Biochemist: The target is the P22AR C-terminal domain-containing protein from Avibacterium avium: MCLRTQVKNNKAKNLEKPEKKYTFEFTEDTCLRFVSMWFALYNSLELLQQLHQPLSNLGSRFGSTAYTHYTEYQTILGIMKSVLEPMTEEFNPDPYEEAHYCKSLETLRSYQLKGLVRLVNNPTPPTRKYDV

The starting design is an 88-residue minibinder: GKFDFDDPFGKEFVEVPELALEILKNSNDESTADAVGELLFDALAFAIAAAFFGGDDDDDDDDDGDFYKQFQDFNEAALELLKQIKNN

Here is the predicted structure of the unmutated complex.
């Protein structure tokens, strides 16, 4: 209790200068490429969600891999969103000439972390062999 | 969460997972499922790389230098392989 409180107080005091930070300069295009990469991961995980059961039903070793990637990499999507969304908050790519970036940003901005939300807001354990 | 047809990855990327699902639903063979799974994971890894590195030259339509074009070519080859697997 006391040690945990001291650690939290040190982290709160260190908010101003605790962690070593690095500054990088990126163009708007590079920042949007990070969002596009996030979007590709997002779409890939949605596909793995659809594929893990058919693969597992046939005994493929990729069934468990698909399940693990989908469930565990949701955290990565959430962490990346917490970095990318503030970074791109004022970006307004041209919906006519940069439609992919617009869609990627729209998806990033509307994304909610499914894994964390499931654990916190839906504590009911899986009721089916497939439901995670 | 579905694949978006406005995605620069192209329509072939959508067809690959759709055909893969069809093969998996109609197959009883574990080795077929492993081949399909391996192909799909390769395609997903490529898609993520292409999303960041693709299109370094803004108006370059040279097929040899564009990650998006390379990804499209990969997906066309993947689709043909899946068709061969389906017929096997």
């Amino acid at each position: 209790m006391c040690l945990r409180t001291q650690v939290k107080n040190n982290k709160a005091k260190n908010l101003e200068k605790p962690e070593k930070k690095y500054t990088f300069e990126f163009t708007e295009d590079t920042c949007l490429r990070f969002v596009s990469m996030w979007f590709a991961l997002y779409n890939s995980l949605e596909l793995l969600q659809q594929l893990h059961q058919p693969l597992s039903n046939l005994g493929s070793r990729f069934g468990s891999t698909a399940y693990t990637h989908y469930t565990e990499y949701q955290t990565i999507l959430g962490i990346m969103k917490s970095v990318l969304e503030p970074m791109t908050e004022e970006f307004n790519p041209d919906p006519y000439e940069e439609a992919h970036y617009c869609k990627s940003l729209e998806t990033l901005r509307s994304y909610q972390l499914k894994g964390l939300v499931r654990l916190v807001n839906n504590p009911t354990p899986p009721t089916r062999k497939y439901d995670v | 969460g579905k694949f978006d047809f406005d995605d620069p990855f192209g329509k072939e990327f959508v067809e690959v997972p759709e055909l893969a699902l069809e093969i998996l639903k109609n197959s009883n063979d574990e080795s077929t499922a492993d081949a399909v799974g391996e192909l799909l994971f390769d395609a997903l890894a490529f898609a993520i790389a292409a999303a960041f590195f693709g299109g370094d030259d803004d108006d370059d339509d040279d097929d040899d230098g564009d990650f998006y074009k390379q990804f499209q070519d990969f997906n066309e080859a993947a689709l043909e392989l899946l068709k061969q697997i389906k017929n096997n």

How does it sit?

Structural biologist: Its second helix lays Phe41, Leu44, Ile48 and Phe52 along a largely hydrophobic, helical face of the target, while its first helix meets target Leu47, Leu51 and Leu58. All structures and effects on binding here are computed, not measured.

Biochemist: The first trial changes Gly1 to Gln, Phe41 to Lys and Gly55 to Thr.

Structural biologist: It ranks far lower, so the start remains the working design. Phe41 lies against target Leu48, Phe62, Thr65, Ala66 and His69; lysine keeps only Phe62. Losing that ring probably outweighs Thr55's new hydrogen bond to target Arg33.

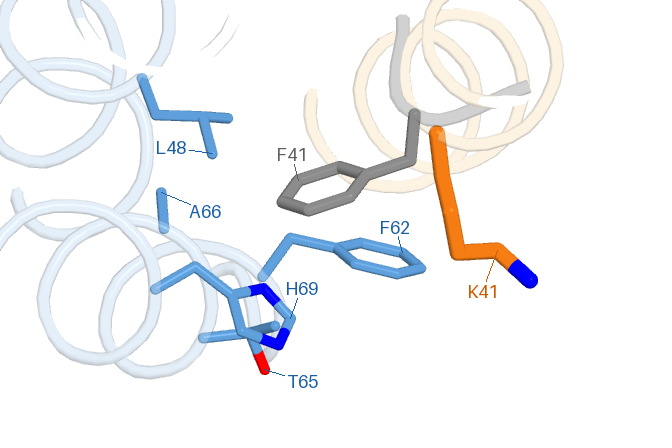
Phe41 to Lys near target Leu48, Phe62 and His69, with the old side chain gray, the new orange and the target blue. Dashes in these pictures mark polar contacts in a single prediction; the description keeps to bonds found in a majority of the models.

Biochemist: What about Phe5 to Leu, Pro17 to Leu and Asn28 to Thr?

Structural biologist: The modelled interface improves, and this becomes the working design. Leu17 touches target Leu47, as proline did, while binder Pro8, Phe9 and Phe13 gain target Phe39, Asn43 and Leu47, respectively. The N-terminal region may settle better, though no single substitution can be credited.

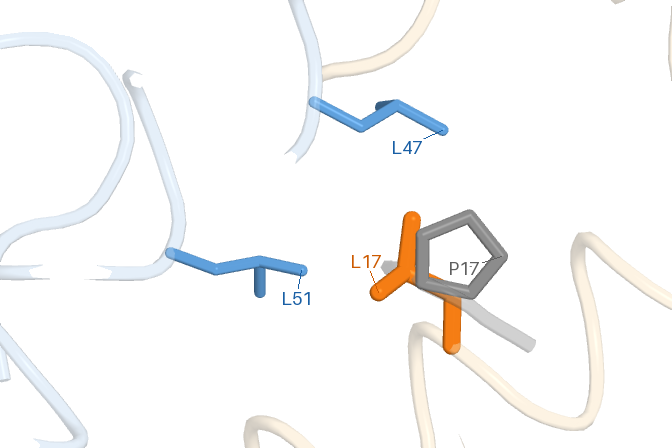
Pro17 to Leu beside target Leu47 and Leu51.

Biochemist: Leu24 to Phe, Asp34 to Tyr and Phe52 to Val?

Structural biologist: Predicted affinity is much lower, with no reliable placement. Leu24 touched target Pro54 and Leu55, Asp34 hydrogen-bonded to target Ser60 and Arg61, and Phe52 covered target Arg33, Phe34 and Met37. Disturbing any could matter.

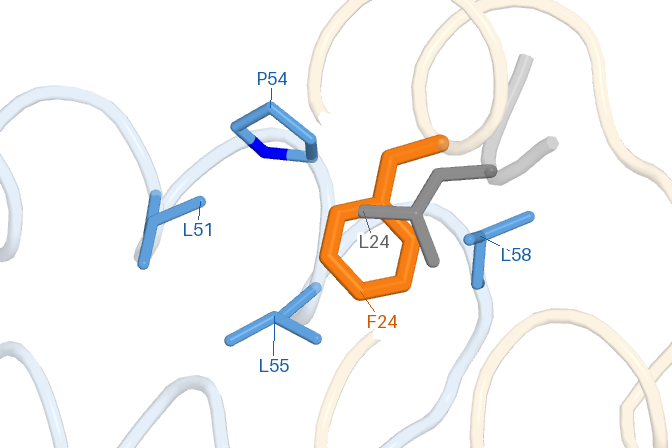
Leu24 to Phe near target Pro54 and Leu55.

Biochemist: Lys25 to Arg, Ser27 to Asn and Leu44 to Phe?

Structural biologist: This ranks lower. Phe44 adds target Leu47 and Leu51 to leucine's Ser44 and Leu48, but binder Pro8, Phe9 and Leu21 lose contacts. The larger ring may displace its neighbours.

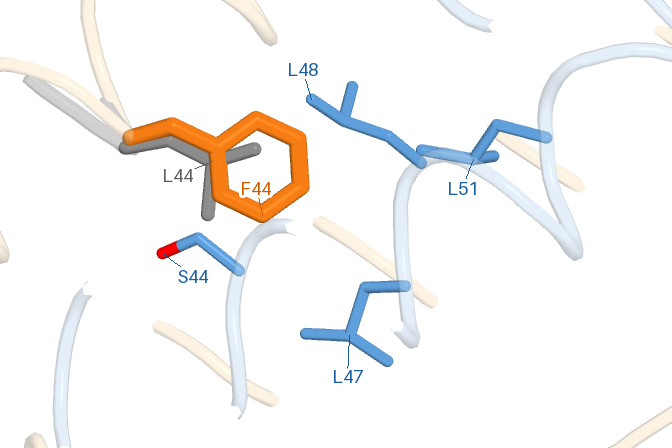
Leu44 to Phe among target Ser44, Leu47, Leu48 and Leu51.

Biochemist: Asp6 to Pro and Ser27 to Thr?

Structural biologist: Predicted affinity is higher, and both carry into the working design. Unlike aspartate, Pro6 rests against target Phe39 and Asn43, and Thr27 firms up serine's faint contact with target Leu58. Added nonpolar contact plausibly offsets Pro8 leaving target Phe39 and Asp34 losing its salt bridge to target Arg61.

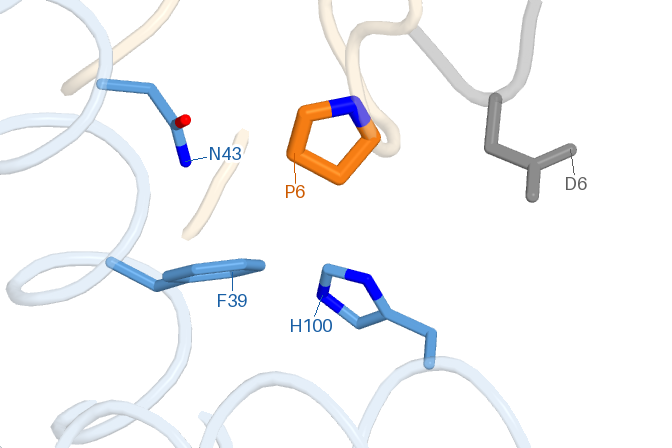
Asp6 to Pro near target Phe39 and Asn43, with the old binder overlaid on the new pose.

Biochemist: Leu24 to Ile, Ala33 to Ser and Asp34 to Gly?

Structural biologist: The modelled interface deteriorates sharply, leaving the pose uncertain. Leu24 and Ala33 both met target Leu58. Serine is more polar, and glycine removes Asp34's hydrogen-bonding side chain and may loosen the second helix.

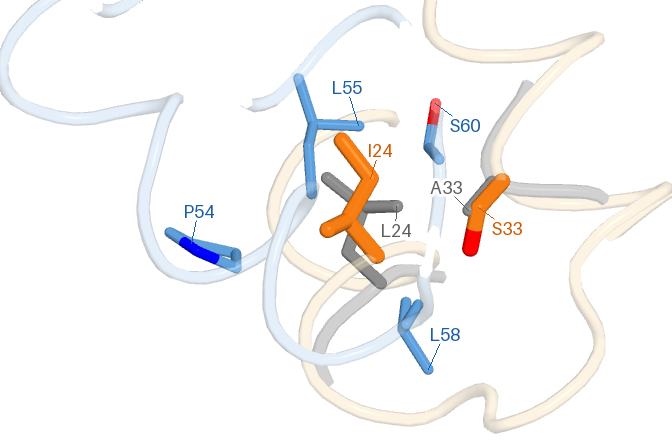
Leu24 to Ile and Ala33 to Ser near target Leu55 and Leu58, overlaid on the earlier pose.

Biochemist: Asp7 to Gly, Leu24 to Phe and Glu30 to Met?

Structural biologist: It ranks far lower. Phe24 trades target Pro54 and Leu58 for Leu51, while Met30 still touches target Gly59. Binder Leu5 and Pro6 lose their contacts, perhaps because glycine makes their loop more flexible.

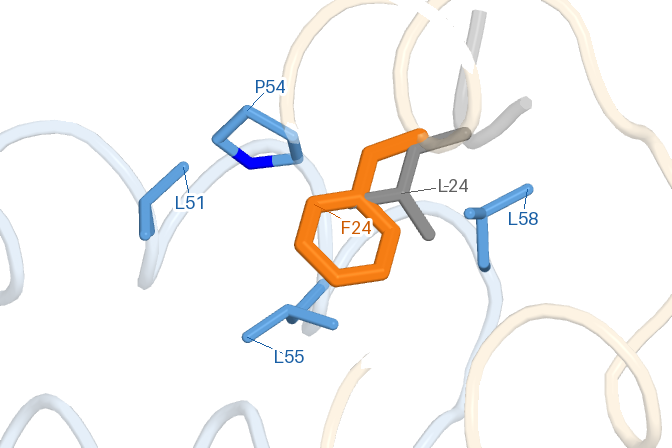
Leu24 to Phe with target Leu51, Pro54, Leu55 and Leu58.

Biochemist: Phe9 to Asp, Gly37 to Ala and Ala50 to Met?

Structural biologist: Predicted affinity is lower. Ala37 sits more firmly against target Leu55 and Phe62, and Met50 makes no steady contact. Asp9 gives up target Asn43, and binder Leu5 and Phe13 leave target Leu47, suggesting a loosened N-terminal region.

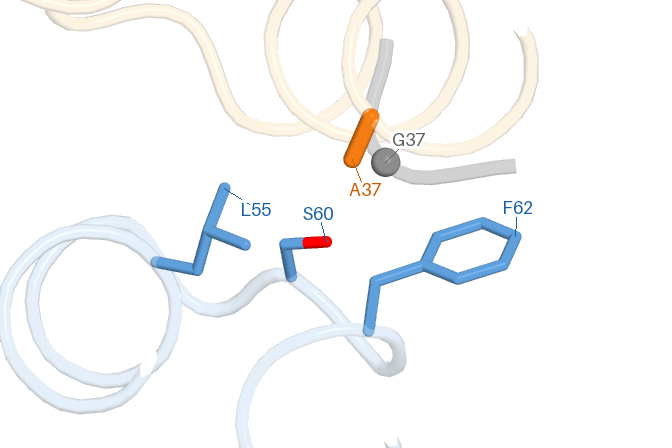
Gly37 to Ala beside target Leu55 and Phe62.

Biochemist: Leu21 to Arg, Leu44 to Arg and Gly55 to Tyr?

Structural biologist: The ranking falls a long way, and no dependable pose emerges. The binder's leucines faced target Leu51 and Leu48, where arginines would probably bury uncompensated charge.

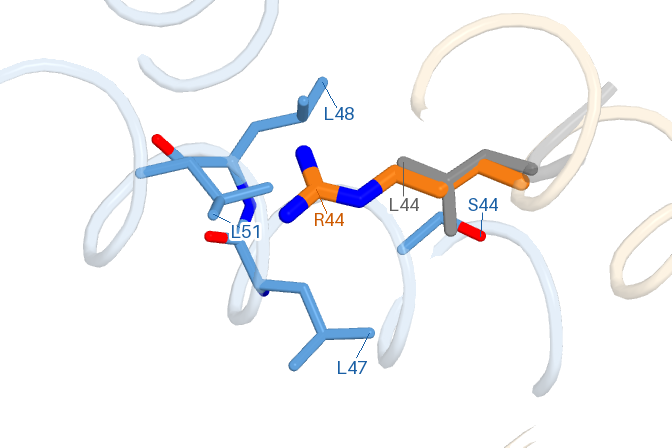
Leu44 to Arg near target Ser44 and Leu48, overlaid on the earlier pose.

Biochemist: Leu44 to Ile and Ala51 to Gln?

Structural biologist: The modelled interface deteriorates greatly. Ile44 keeps target Leu48 but loses Ser44, and Gln51 meets target Ala40 instead of Ser36. Binder Ile48 slips off target Met37 and Leu41, so the helix seems sensitive to side-chain shape.

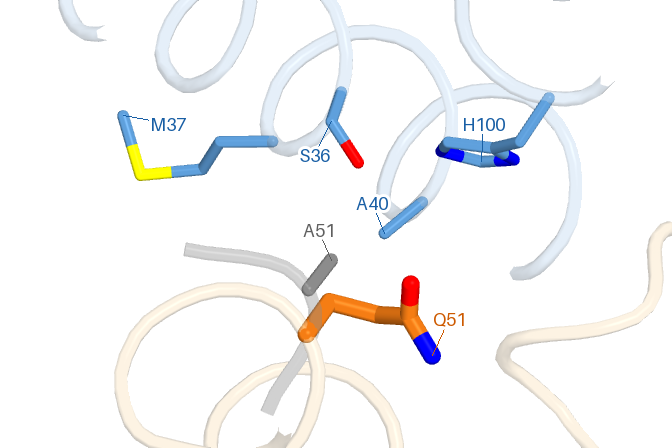
Ala51 to Gln near target Ser36 and Ala40.

Biochemist: Leu17 to Met, Leu21 to Ala and Glu30 to Ala?

Structural biologist: That ranks lower. Met17 reaches target Leu47, but Ala21 loses target Leu51 and Ala30 only grazes target Gly59. The shorter side chains probably leave gaps.

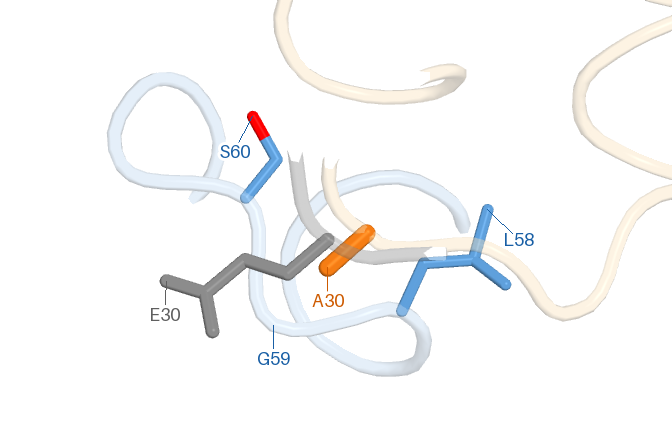
Glu30 to Ala beside target Leu58 and Gly59.

Biochemist: Ala33 to Val, Ile48 to Arg and Ala51 to Met?

Structural biologist: Predicted affinity is far lower. The pose shifts: Arg48 leaves target Met37, Ala40 and Leu41 for Ser44, Met51 moves toward target Phe39, and Val33 swaps target Leu58 for Ser60. Charge and bulk likely unseat the second helix.

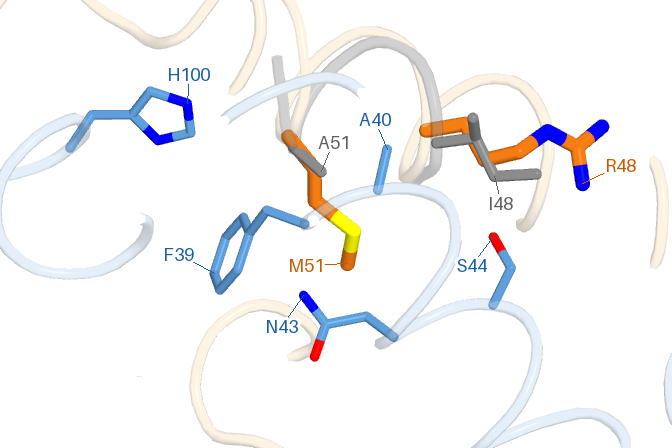
Ala51 to Met and Ile48 to Arg near target Phe39, Ala40 and Ser44, with the old binder overlaid on the new pose.

Biochemist: Gly37 to Val and Asp57 to Glu?

Structural biologist: It ranks much lower and cannot be placed with confidence. Loop residue Asp57 only brushed target Arg33, so I suspect position 37. The gap beside target Leu55 and Phe62 admitted alanine but may exclude branched valine.

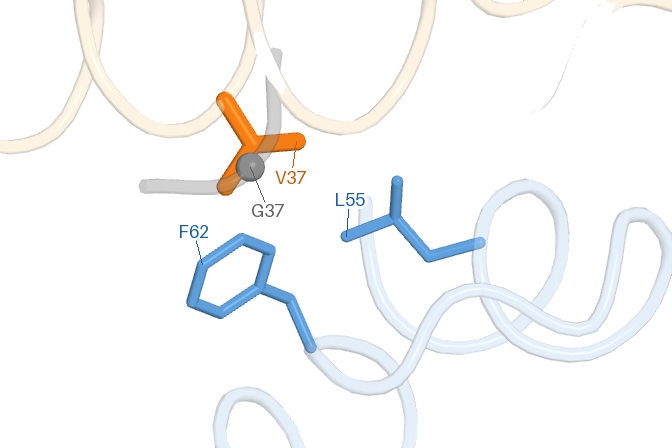
Gly37 to Val beside target Leu55 and Phe62.

Biochemist: Phe3 to Leu, Phe9 to Leu and Leu17 to Ala?

Structural biologist: The modelled interface deteriorates badly. Leu9 retains target Asn43, but Leu3 loses target Leu47, and binder Leu5 and Pro6 detach. Smaller side chains may undermine this hydrophobic cluster.

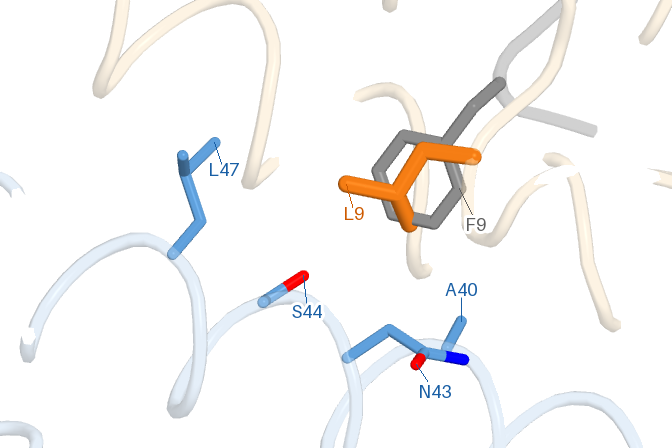
Phe9 to Leu near target Asn43 and Leu47.

Biochemist: Phe13 to Leu, Asp34 to Asn and Ala47 to Gln?

Structural biologist: Predicted affinity is lower. Asn34 preserves the hydrogen bonds to target Ser60 and Arg61, and Gln47 adds one to target Ala40's backbone. However, Leu13 loses target Leu47 and binder Ile48 loses target Met37, which may matter more.

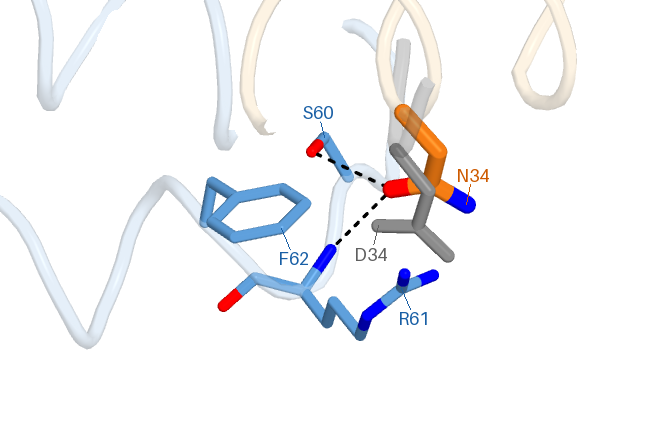
Asp34 to Asn beside target Ser60 and Arg61.

Biochemist: Phe9 to Asp, Glu30 to Gln and Asp66 to Phe?

Structural biologist: This ranks lower. Gln30 gains a hydrogen bond to target Gly59's backbone, and Phe66 makes no steady contact. Asp9 again loses target Asn43 while binder Leu5 and Phe13 leave target Leu47, suggesting that charge disrupts this cluster.

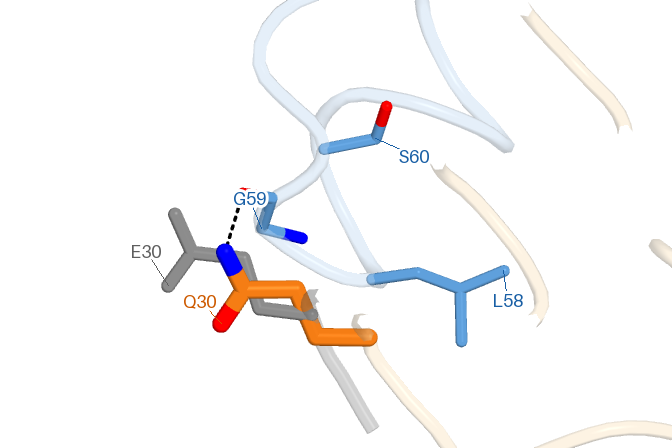
Glu30 to Gln beside target Gly59 and Ser60.

Biochemist: Which design is best overall?

Structural biologist: The one combining Phe5 to Leu, Asp6 to Pro, Pro17 to Leu, Ser27 to Thr and Asn28 to Thr. It ranks far higher than the start, with a confidently predicted interface: GKFDLPDPFGKEFVEVLELALEILKNTTDESTADAVGELLFDALAFAIAAAFFGGDDDDDDDDDGDFYKQFQDFNEAALELLKQIKNN

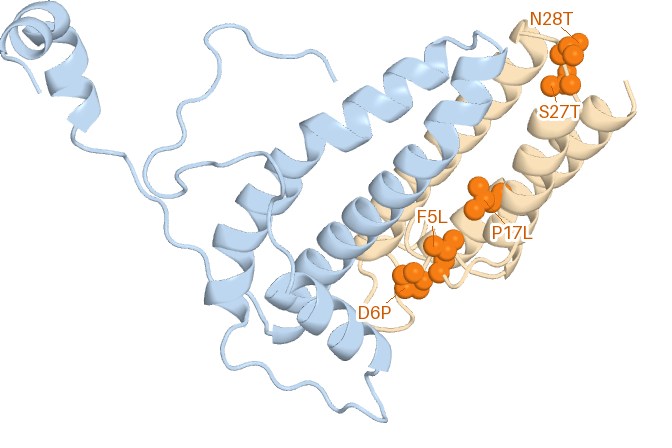
The final complex, target pale blue and binder pale orange, with side chains differing from the start as orange spheres.

Biochemist: So what does this target want?

Structural biologist: Substitutions came in groups, so individual preferences are inferred. The predictions favor a hydrophobic stripe of binder Phe41, Leu44, Ile48 and Phe52, running from target Phe62 to Phe34, flanked by Leu21, Leu24 and Thr27 against target Leu51 through Leu58. They favor binder Phe3, Leu5, Pro6, Phe9 and Phe13 covering target Phe39, Asn43 and Leu47, small residues at binder positions 33, 37 and 51, and a hydrogen-bonding side chain at 34 for target Ser60 and Arg61. They disfavor charge in the stripe, bulk in tight gaps, and shrinking the N-terminal aromatics.